# Side-chain swaps in a minibinder against a YozE SAM-like protein

The starting design is a 92-residue helical minibinder that rests its first and third helices against a YozE SAM-like domain-containing protein from Listeria weihenstephanensis. Every structure and outcome here reflects a computed view of the interface rather than a laboratory measurement.

Target sequence: MFQFVLEFLTAFIDVAPFGDSKEKRAKRMVVKLSKESWFASYYDQPAYKTVLYHDKTMRDKLSSYKFVNNLYQKENCRRDFLAYWDEIASH

Starting design: PLTPEEREAARNARLDELFDALVSSPSGEDPELAISQFKEIVDIVKTQPMTPKKRAEVIEMMKDIVDAYADQDEDGQALAAEFAAELEEVLN

Structure prediction before any mutation:
Amino acid sequence: MFQFVLEFLTAFIDVAPFGDSKEKRAKRMVVKLSKESWFASYYDQPAYKTVLYHDKTMRDKLSSYKFVNNLYQKENCRRDFLAYWDEIASH
Amino acid sequence: PLTPEEREAARNARLDELFDALVSSPSGEDPELAISQFKEIVDIVKTQPMTPKKRAEVIEMMKDIVDAYADQDEDGQALAAEFAAELEEVLN
Repeated sequence: MFQFVLEFLTAFIDVAPFGDSKEKRAKRMVVKLSKESWFASYYDQPAYKTVLYHDKTMRDKLSSYKFVNNLYQKENCRRDFLAYWDEIASH
Repeated sequence: PLTPEEREAARNARLDELFDALVSSPSGEDPELAISQFKEIVDIVKTQPMTPKKRAEVIEMMKDIVDAYADQDEDGQALAAEFAAELEEVLN
């Protein structure tokens, strides 16, 4: 009983807007990155857009200033990011 | 005159602009602008009212920026050192 209630509260917390600034930040970063052609070419595909918003790992990455700065500065980071995006969008 | 809510929204919008600019700035292209932008964040934290929760969130974002630049090339690392020095003003 207590374990179930705790898991329910934990799941609710995971869905609730704790870290509201992080989700807002991730949305701002998507808008900013969408000005880059390498990002836009993926984002404009519905399957890629859909998984971007539903994947927790993508949201965590895009809410990190360090990660997003790396996407701007380092080609290998962009390549790895796109490979991950391809992986989650393909199935 | 702005209401307290309007002042808070303007503060948050300006903070968002400053952090977003620092995230996408090319390393070494305009280090004086980057330092000025970081100093403005420090000034906002020092002088404008905010809750302890919001203050802690802004300080964590400032630390994230320092870490991001510390992980770059020599020009970025020099900026990270400048930013870290400025950040000390709000850690005490």

The site is mostly helical and rich in positive charge. On binder helix 1, D16 and D20 form salt bridges with target R28, and S24 hydrogen-bonds to target K32. Binder F19, V23, M61, D64 and I65 gather around target Y65. Farther along, binder A68 lies against target K66 and N69, D71 pairs with target K74, and Q72 hydrogen-bonds to target N69 and N70.

Each design is built from, and compared with, the best so far, called the template.

## D20N + L22T

Against the target, D20N + L22T makes for a much worse predicted binder. In the template, binder D20 pairs with target R28 and touches M29 and K32, while binder L22 only grazes target N69. The new design cannot be placed reliably. Removing the charge opposite R28 is a plausible cause, but threonine also suits a helix less well than leucine, and the effects cannot be separated.

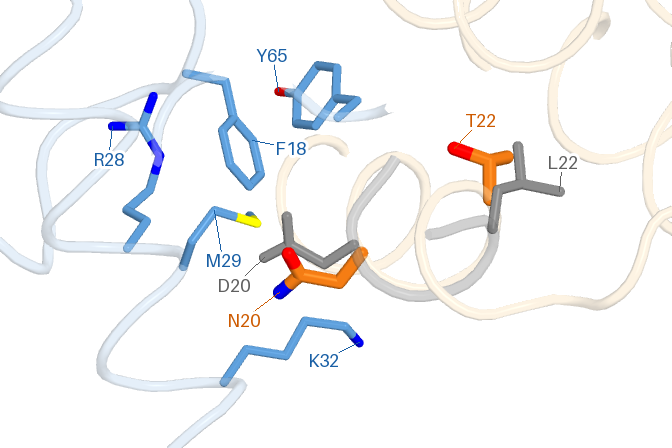
D20N + L22T near target F18, R28, M29, K32 and Y65, with old side chains gray, new ones orange and target residues blue. Throughout, dashed lines are the polar contacts of just the one model drawn; only those that persist from model to model count as bonds in the text.

## E57D

E57D registers as a probable no-op for predicted affinity. Binder E57, on helix 3, just brushes target S21. The shorter aspartate keeps the charge but finds no lasting partner, and binder D64 stops packing against target Y65. Neither change appears to matter much here, and the template stays.

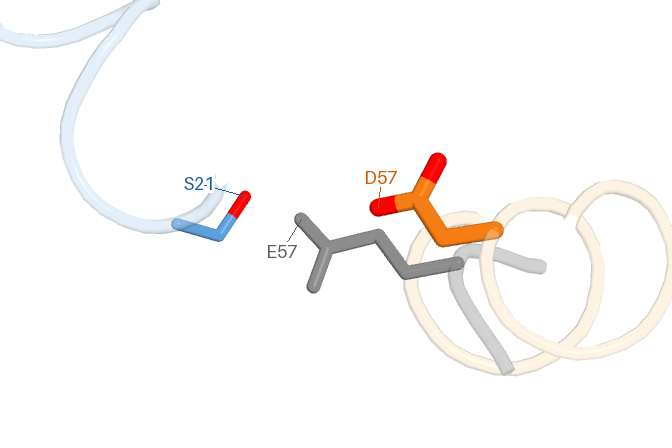
E57D beside target S21.

## F19H + D71S

Swapping in F19H + D71S is expected to leave a far weaker binder. Binder F19 on helix 1 normally presses against target Y65, while D71 on helix 3 lies along target K66 and forms a salt bridge with K74. No dependable arrangement emerges after the swaps. A more polar ring, a missing charge or both could be responsible.

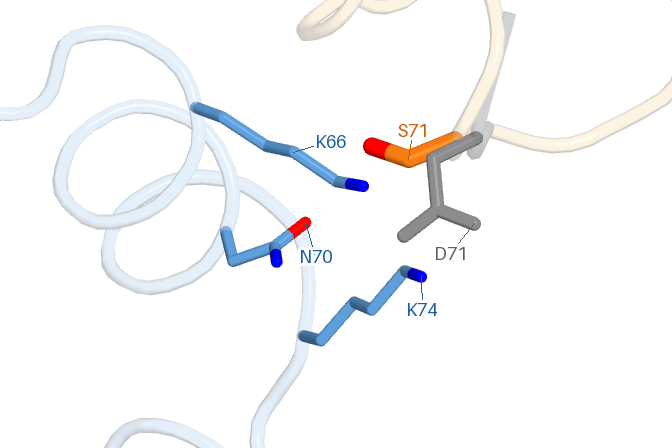
D71S overlaid on the earlier design's pose, with target K66, N70 and K74.

## K54Y

For the K54Y design, predicted affinity rises relative to the template. Neither lysine nor tyrosine at this helix 3 position holds a steady contact with the target, so the contacts do not explain the gain. Removing a positive charge from a binder that faces a basic surface may help. K54Y is carried forward.

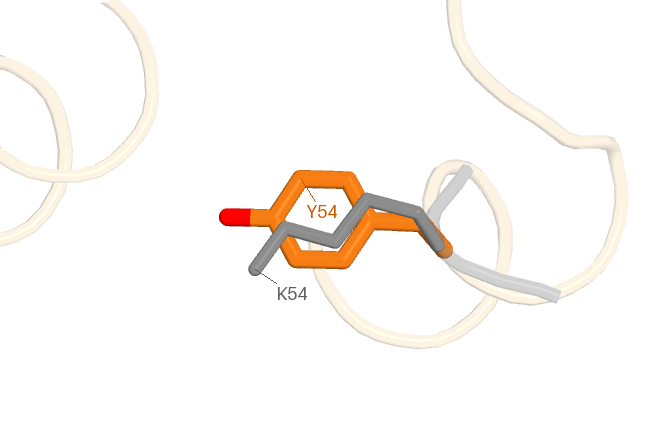
K54Y, with no target residue near enough to draw.

## I65A

If I65A is introduced, modelled binding weakens sharply. Both side chains reach target Y65 from helix 3, but alanine offers much less nonpolar surface. Helix 1 contacts also change: binder L22 now meets target Y65, and binder V23 trades target Y72 for K32. This suggests that the interface resettles around the missing bulk without making up for it. Isoleucine stays.

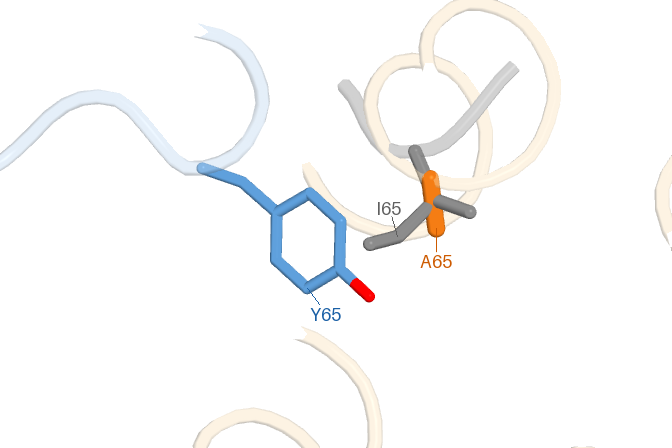
Binder I65A next to target Y65.

## S25A

S25A makes for a better binder in the prediction. This residue, in the loop after helix 1, hydrogen-bonds to target Q73 through the backbone both before and after the swap. The serine hydroxyl therefore seems dispensable, although the unchanged contact does not show why alanine is preferred. S25A joins K54Y in the template.

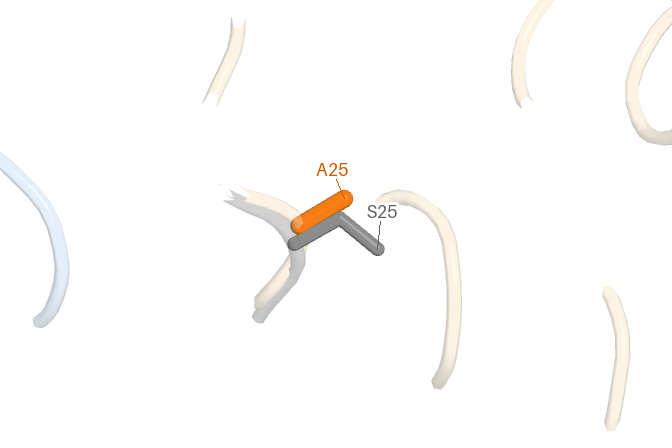
S25A, with no target residue within drawing range.

## A25M + E57N

A25M + E57N is flagged for a large loss of predicted affinity. Binder M25 retains the backbone bond to target Q73, and position 57 has no stable partner either way. Binder D20 loses its backbone bond to target K32, while binder V23 and D64 gain contacts. These mixed changes give no clear explanation. Loop bulk and lost negative charge are both candidates, and neither swap is kept.

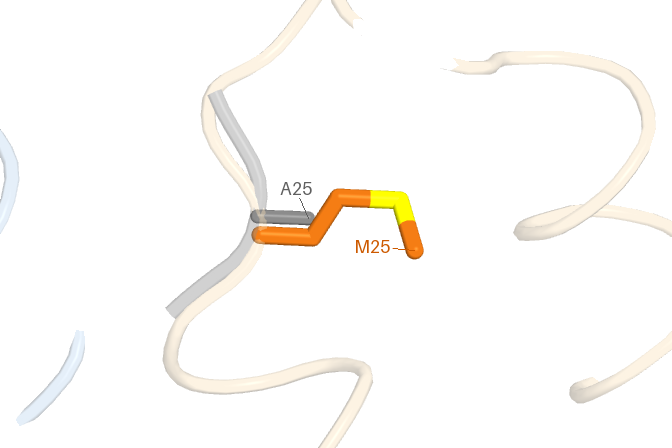
A25M, with no target residue close enough to appear.

## A68Q

Swapping in A68Q should, by the prediction, leave a much weaker binder. The small binder A68 on helix 3 tucks against target K66 and N69, and with glutamine the complex has no trustworthy placement. Helices that approach closely often leave room for little more than a methyl group, so crowding is a reasonable inference.

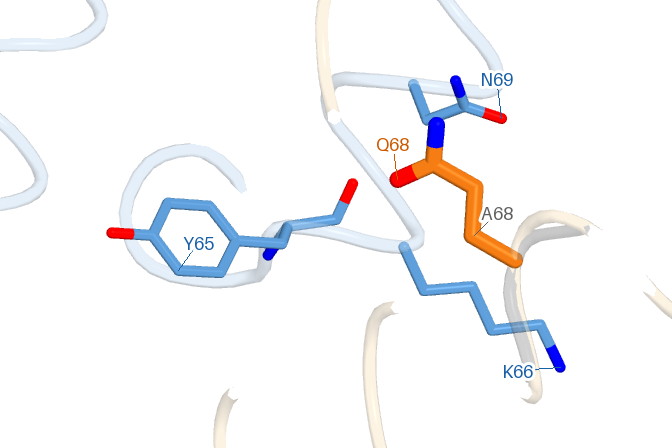
A68Q superimposed on the earlier design's pose, with target Y65, K66 and N69.

## D64L

For the D64L design, computed affinity falls steeply. Binder D64 on helix 3 only skims target Y65 and K66 in the template, yet leucine leaves the binding arrangement uncertain. A small acid probably suits the neighborhood of K66 better than a greasy branch does. Light contact does not guarantee that a position is free to change.

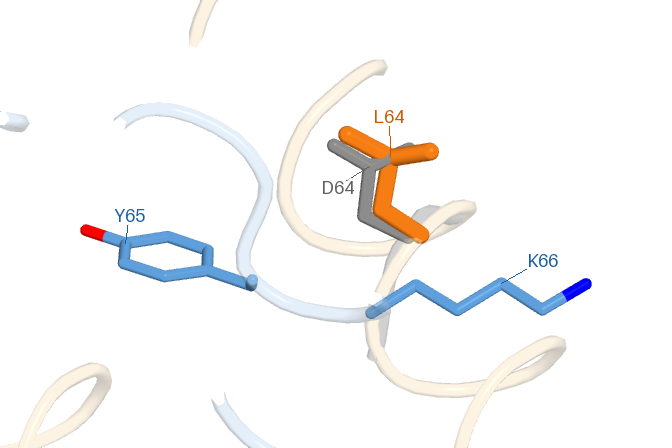
D64L laid over the earlier design's pose, with target Y65 and K66.

## A78E

If A78E is introduced, predicted binding stays about the same. Binder position 78 is on helix 4, where neither residue makes persistent contact with the target. Extra negative charge evidently does not help just anywhere, and the template keeps alanine.

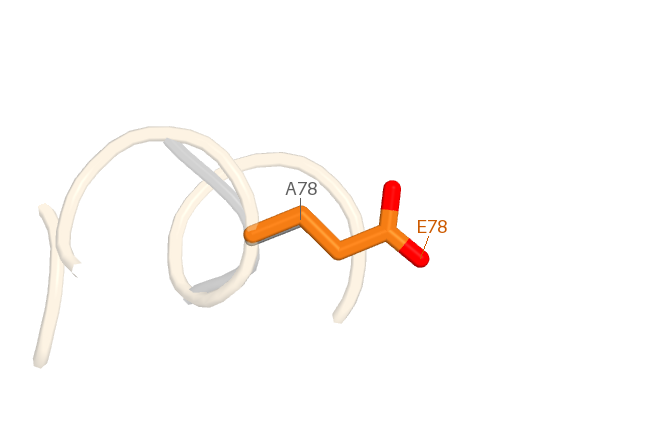
A78E, with no target residue nearby to draw.

## M61Q

Against the target, M61Q makes for a better modelled binder. On helix 3, binder M61 leans on target R25 and Y65. Glutamine gives up the R25 packing but stays against Y65 and adds a hydrogen bond to it. Tyrosine offers both a ring and a polar hydroxyl, and a similarly long side chain with an amide tip may suit that dual character. M61Q enters the template.

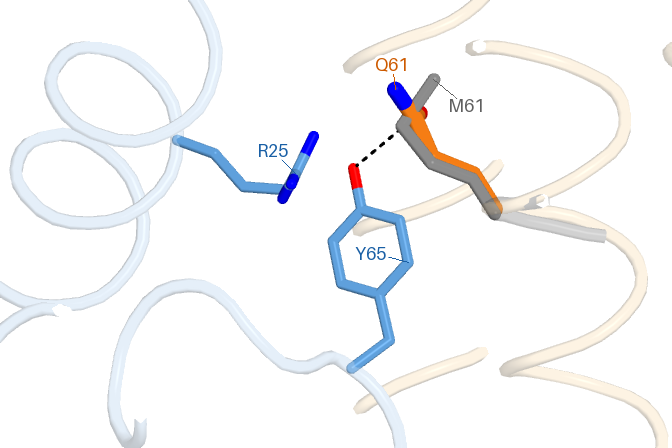
M61Q with target R25 and Y65.

## Q72A

Q72A registers as a loss of predicted affinity. Binder Q72 reaches from the loop after helix 3 to hydrogen-bond with target N69, whereas alanine makes no lasting contact. Binder Q61 picks up packing against target R25, but apparently not enough to offset the missing amide. Glutamine stays.

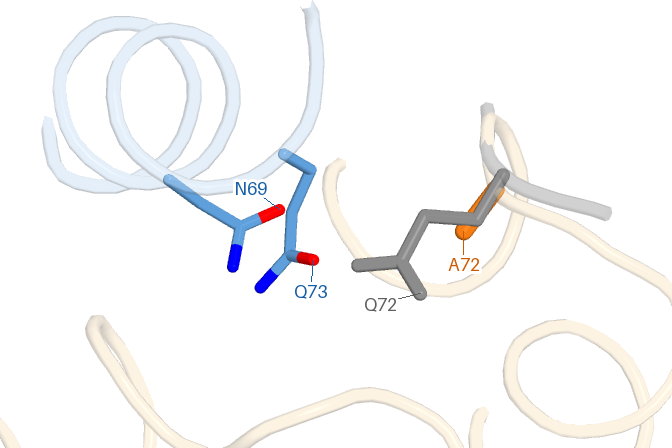
Q72A with target N69 and Q73.

## A25E + E57P

Swapping in A25E + E57P is predicted to leave a far weaker binder. In the template, binder A25 has its backbone bond to target Q73, and binder E57 lightly touches target F18 and S21. The new design yields no reliable complex. Proline may disrupt helix 3 because it lacks a backbone amide hydrogen, but the glutamate in the loop could also contribute.

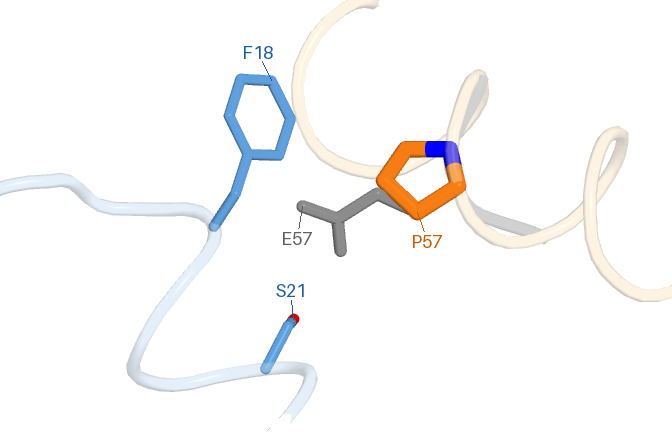
E57P overlaid on the earlier design's pose, with target F18 and S21.

## D20E

For the D20E design, modelled affinity falls below the template's. The longer acid on helix 1 keeps the salt bridge to target R28 and the contacts with K32, but its packing shifts from R28 to M29. Binder K53 also loses touch with target F18. Since the charge is unchanged, side-chain length appears to matter, and aspartate is retained.

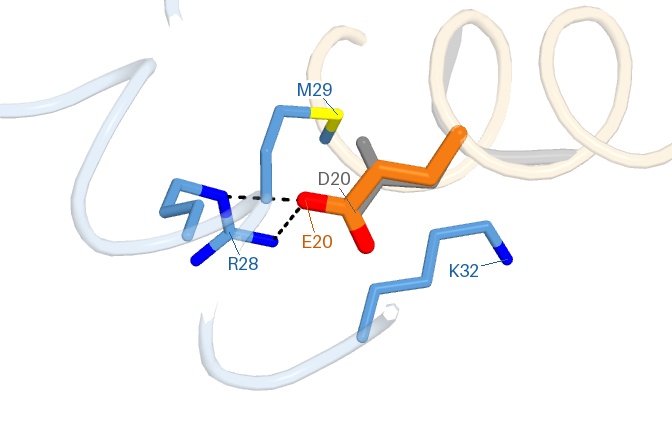
D20E among target R28, M29 and K32.

## E57D + I65M

If E57D + I65M is introduced, predicted binding improves. Where binder E57 only grazes target F18 and S21, D57 hydrogen-bonds to S21 and forms a salt bridge with target R25. Binder M65 packs against target Y65, as isoleucine does. Elsewhere, binder E60 also pairs with R25, binder V23 gains packing on target K32 and N69 while leaving Y72, and binder K53 leaves target F18.

Acids around the arginine and a flexible hydrophobe against the tyrosine are both plausible benefits. E57D alone is neutral in the starting design, but the template has since changed, so neither swap can take sole credit. Both are carried forward.

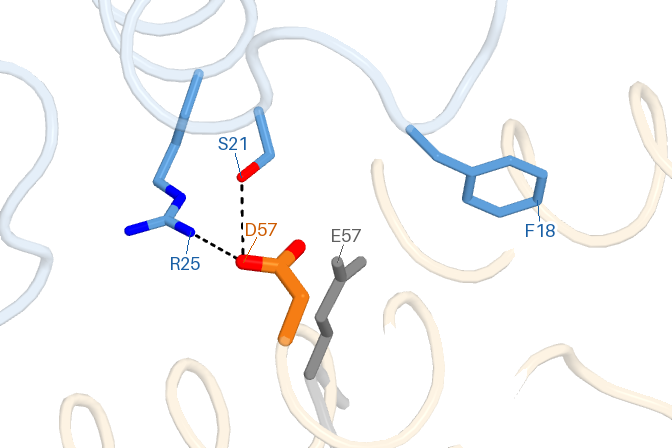
E57D with target F18, S21 and R25.

## D71G

D71G makes for an essentially unchanged binder in the prediction. Glycine at this helix 3 position loses the packing on target K66, the hydrogen bond to N70 and the salt bridge with K74, keeping only the backbone bond to K74. The bridge from binder E60 to target R25 also disappears. The contacts do not account for such tolerance, though polar pairs that compete with water can be worth little. The template keeps D71.

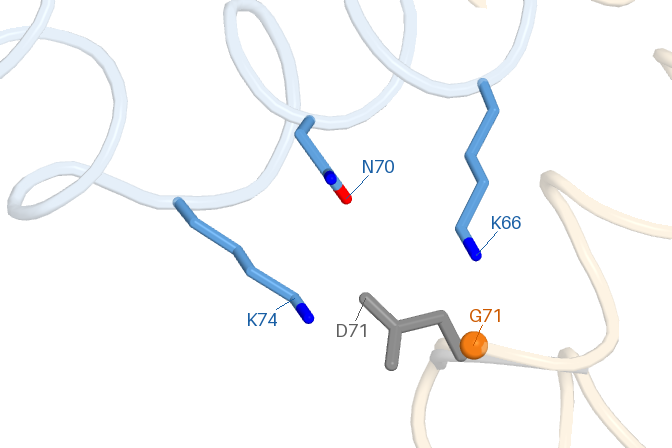
D71G with target K66, N70 and K74.

## A68V

A68V is flagged for a drop in computed affinity. Valine keeps alanine's contacts with target K66 and N69 and adds Y65, while binder D71 gains a salt bridge to K66. However, binder D64 loses its packing and hydrogen bond with target Y65, and binder E60 parts from target R25. As with glutamine, extra bulk may disturb the seating of helix 3, although the cost is smaller here. Alanine stays.

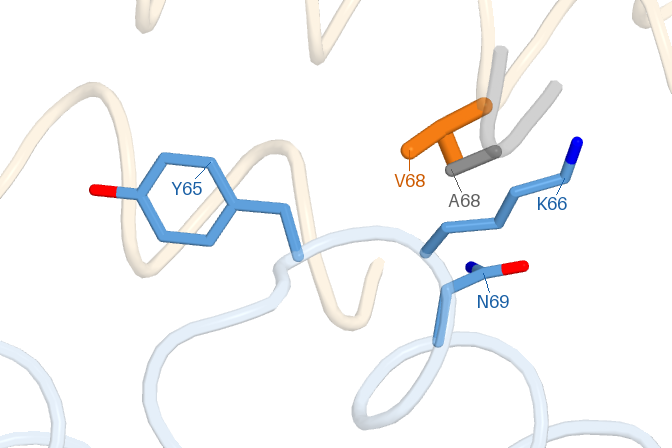
A68V against target Y65, K66 and N69.

## D16Q

Swapping in D16Q is expected to leave a much weaker binder. Glutamine on helix 1 still lies against target R28 but cannot form aspartate's salt bridge. Binder D57 also loses its bond to target S21 and binder E60 its bridge to target R25, while binder K53 regains target F18. The likeliest reading is that this position needs charge as well as contact, and the swap is dropped.

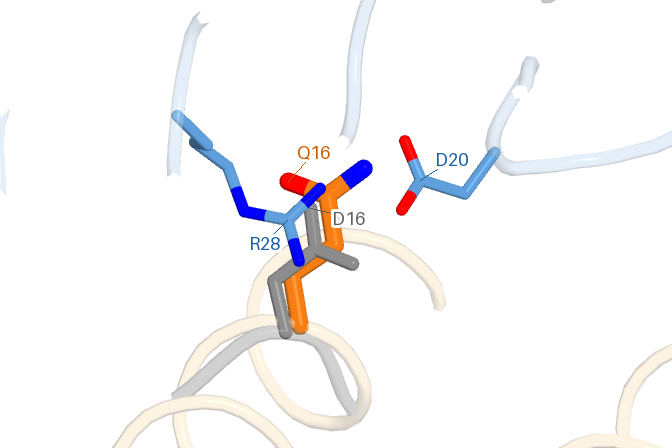
D16Q with the target's D20 and R28.

## The resulting design

The best design overall carries S25A + K54Y + E57D + M61Q + I65M. It is predicted to bind far better than the start, with a confidently modelled interface.

Final sequence: PLTPEEREAARNARLDELFDALVSAPSGEDPELAISQFKEIVDIVKTQPMTPKYRADVIEQMKDMVDAYADQDEDGQALAAEFAAELEEVLN

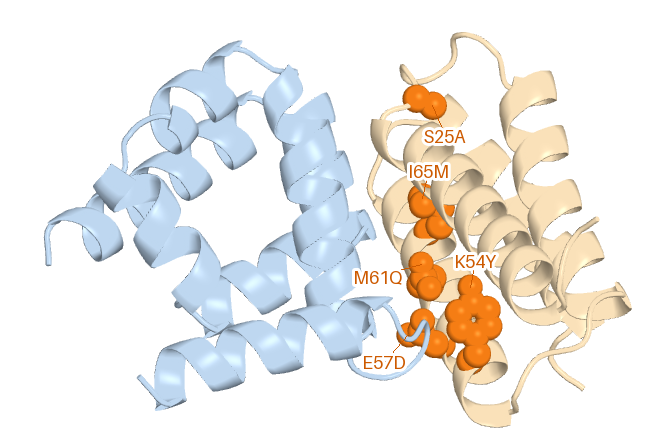
The whole final complex, with the target pale blue, the binder pale orange and side chains that differ from the start as orange spheres.

## What this target wants from a binder

The predictions favor short acids facing the target's arginines. Binder D16 and D20 serve target R28, and even glutamate at position 20 falls short. D57 and E60 meet target R25, though their individual worth is unresolved. Binder D64, which bonds to the backbone of target Y65 and K66, is strongly preferred to leucine.

Around target Y65, the favored design combines hydrophobic bulk from binder F19, V23 and M65 with a hydrogen bond from Q61. The predictions also favor alanine at binder positions 25 and 68, glutamine at 72 for target N69, and tyrosine at 54 for reasons the contacts leave open. Positions 71 and 78 tolerate glycine and glutamate, respectively.

The changes to avoid in the binder are neutralizing the acids facing target R28, shrinking position 65 or 72 to alanine, and enlarging position 68. Larger residues at 25 and proline at 57 also warrant caution, although they appear only in paired swaps.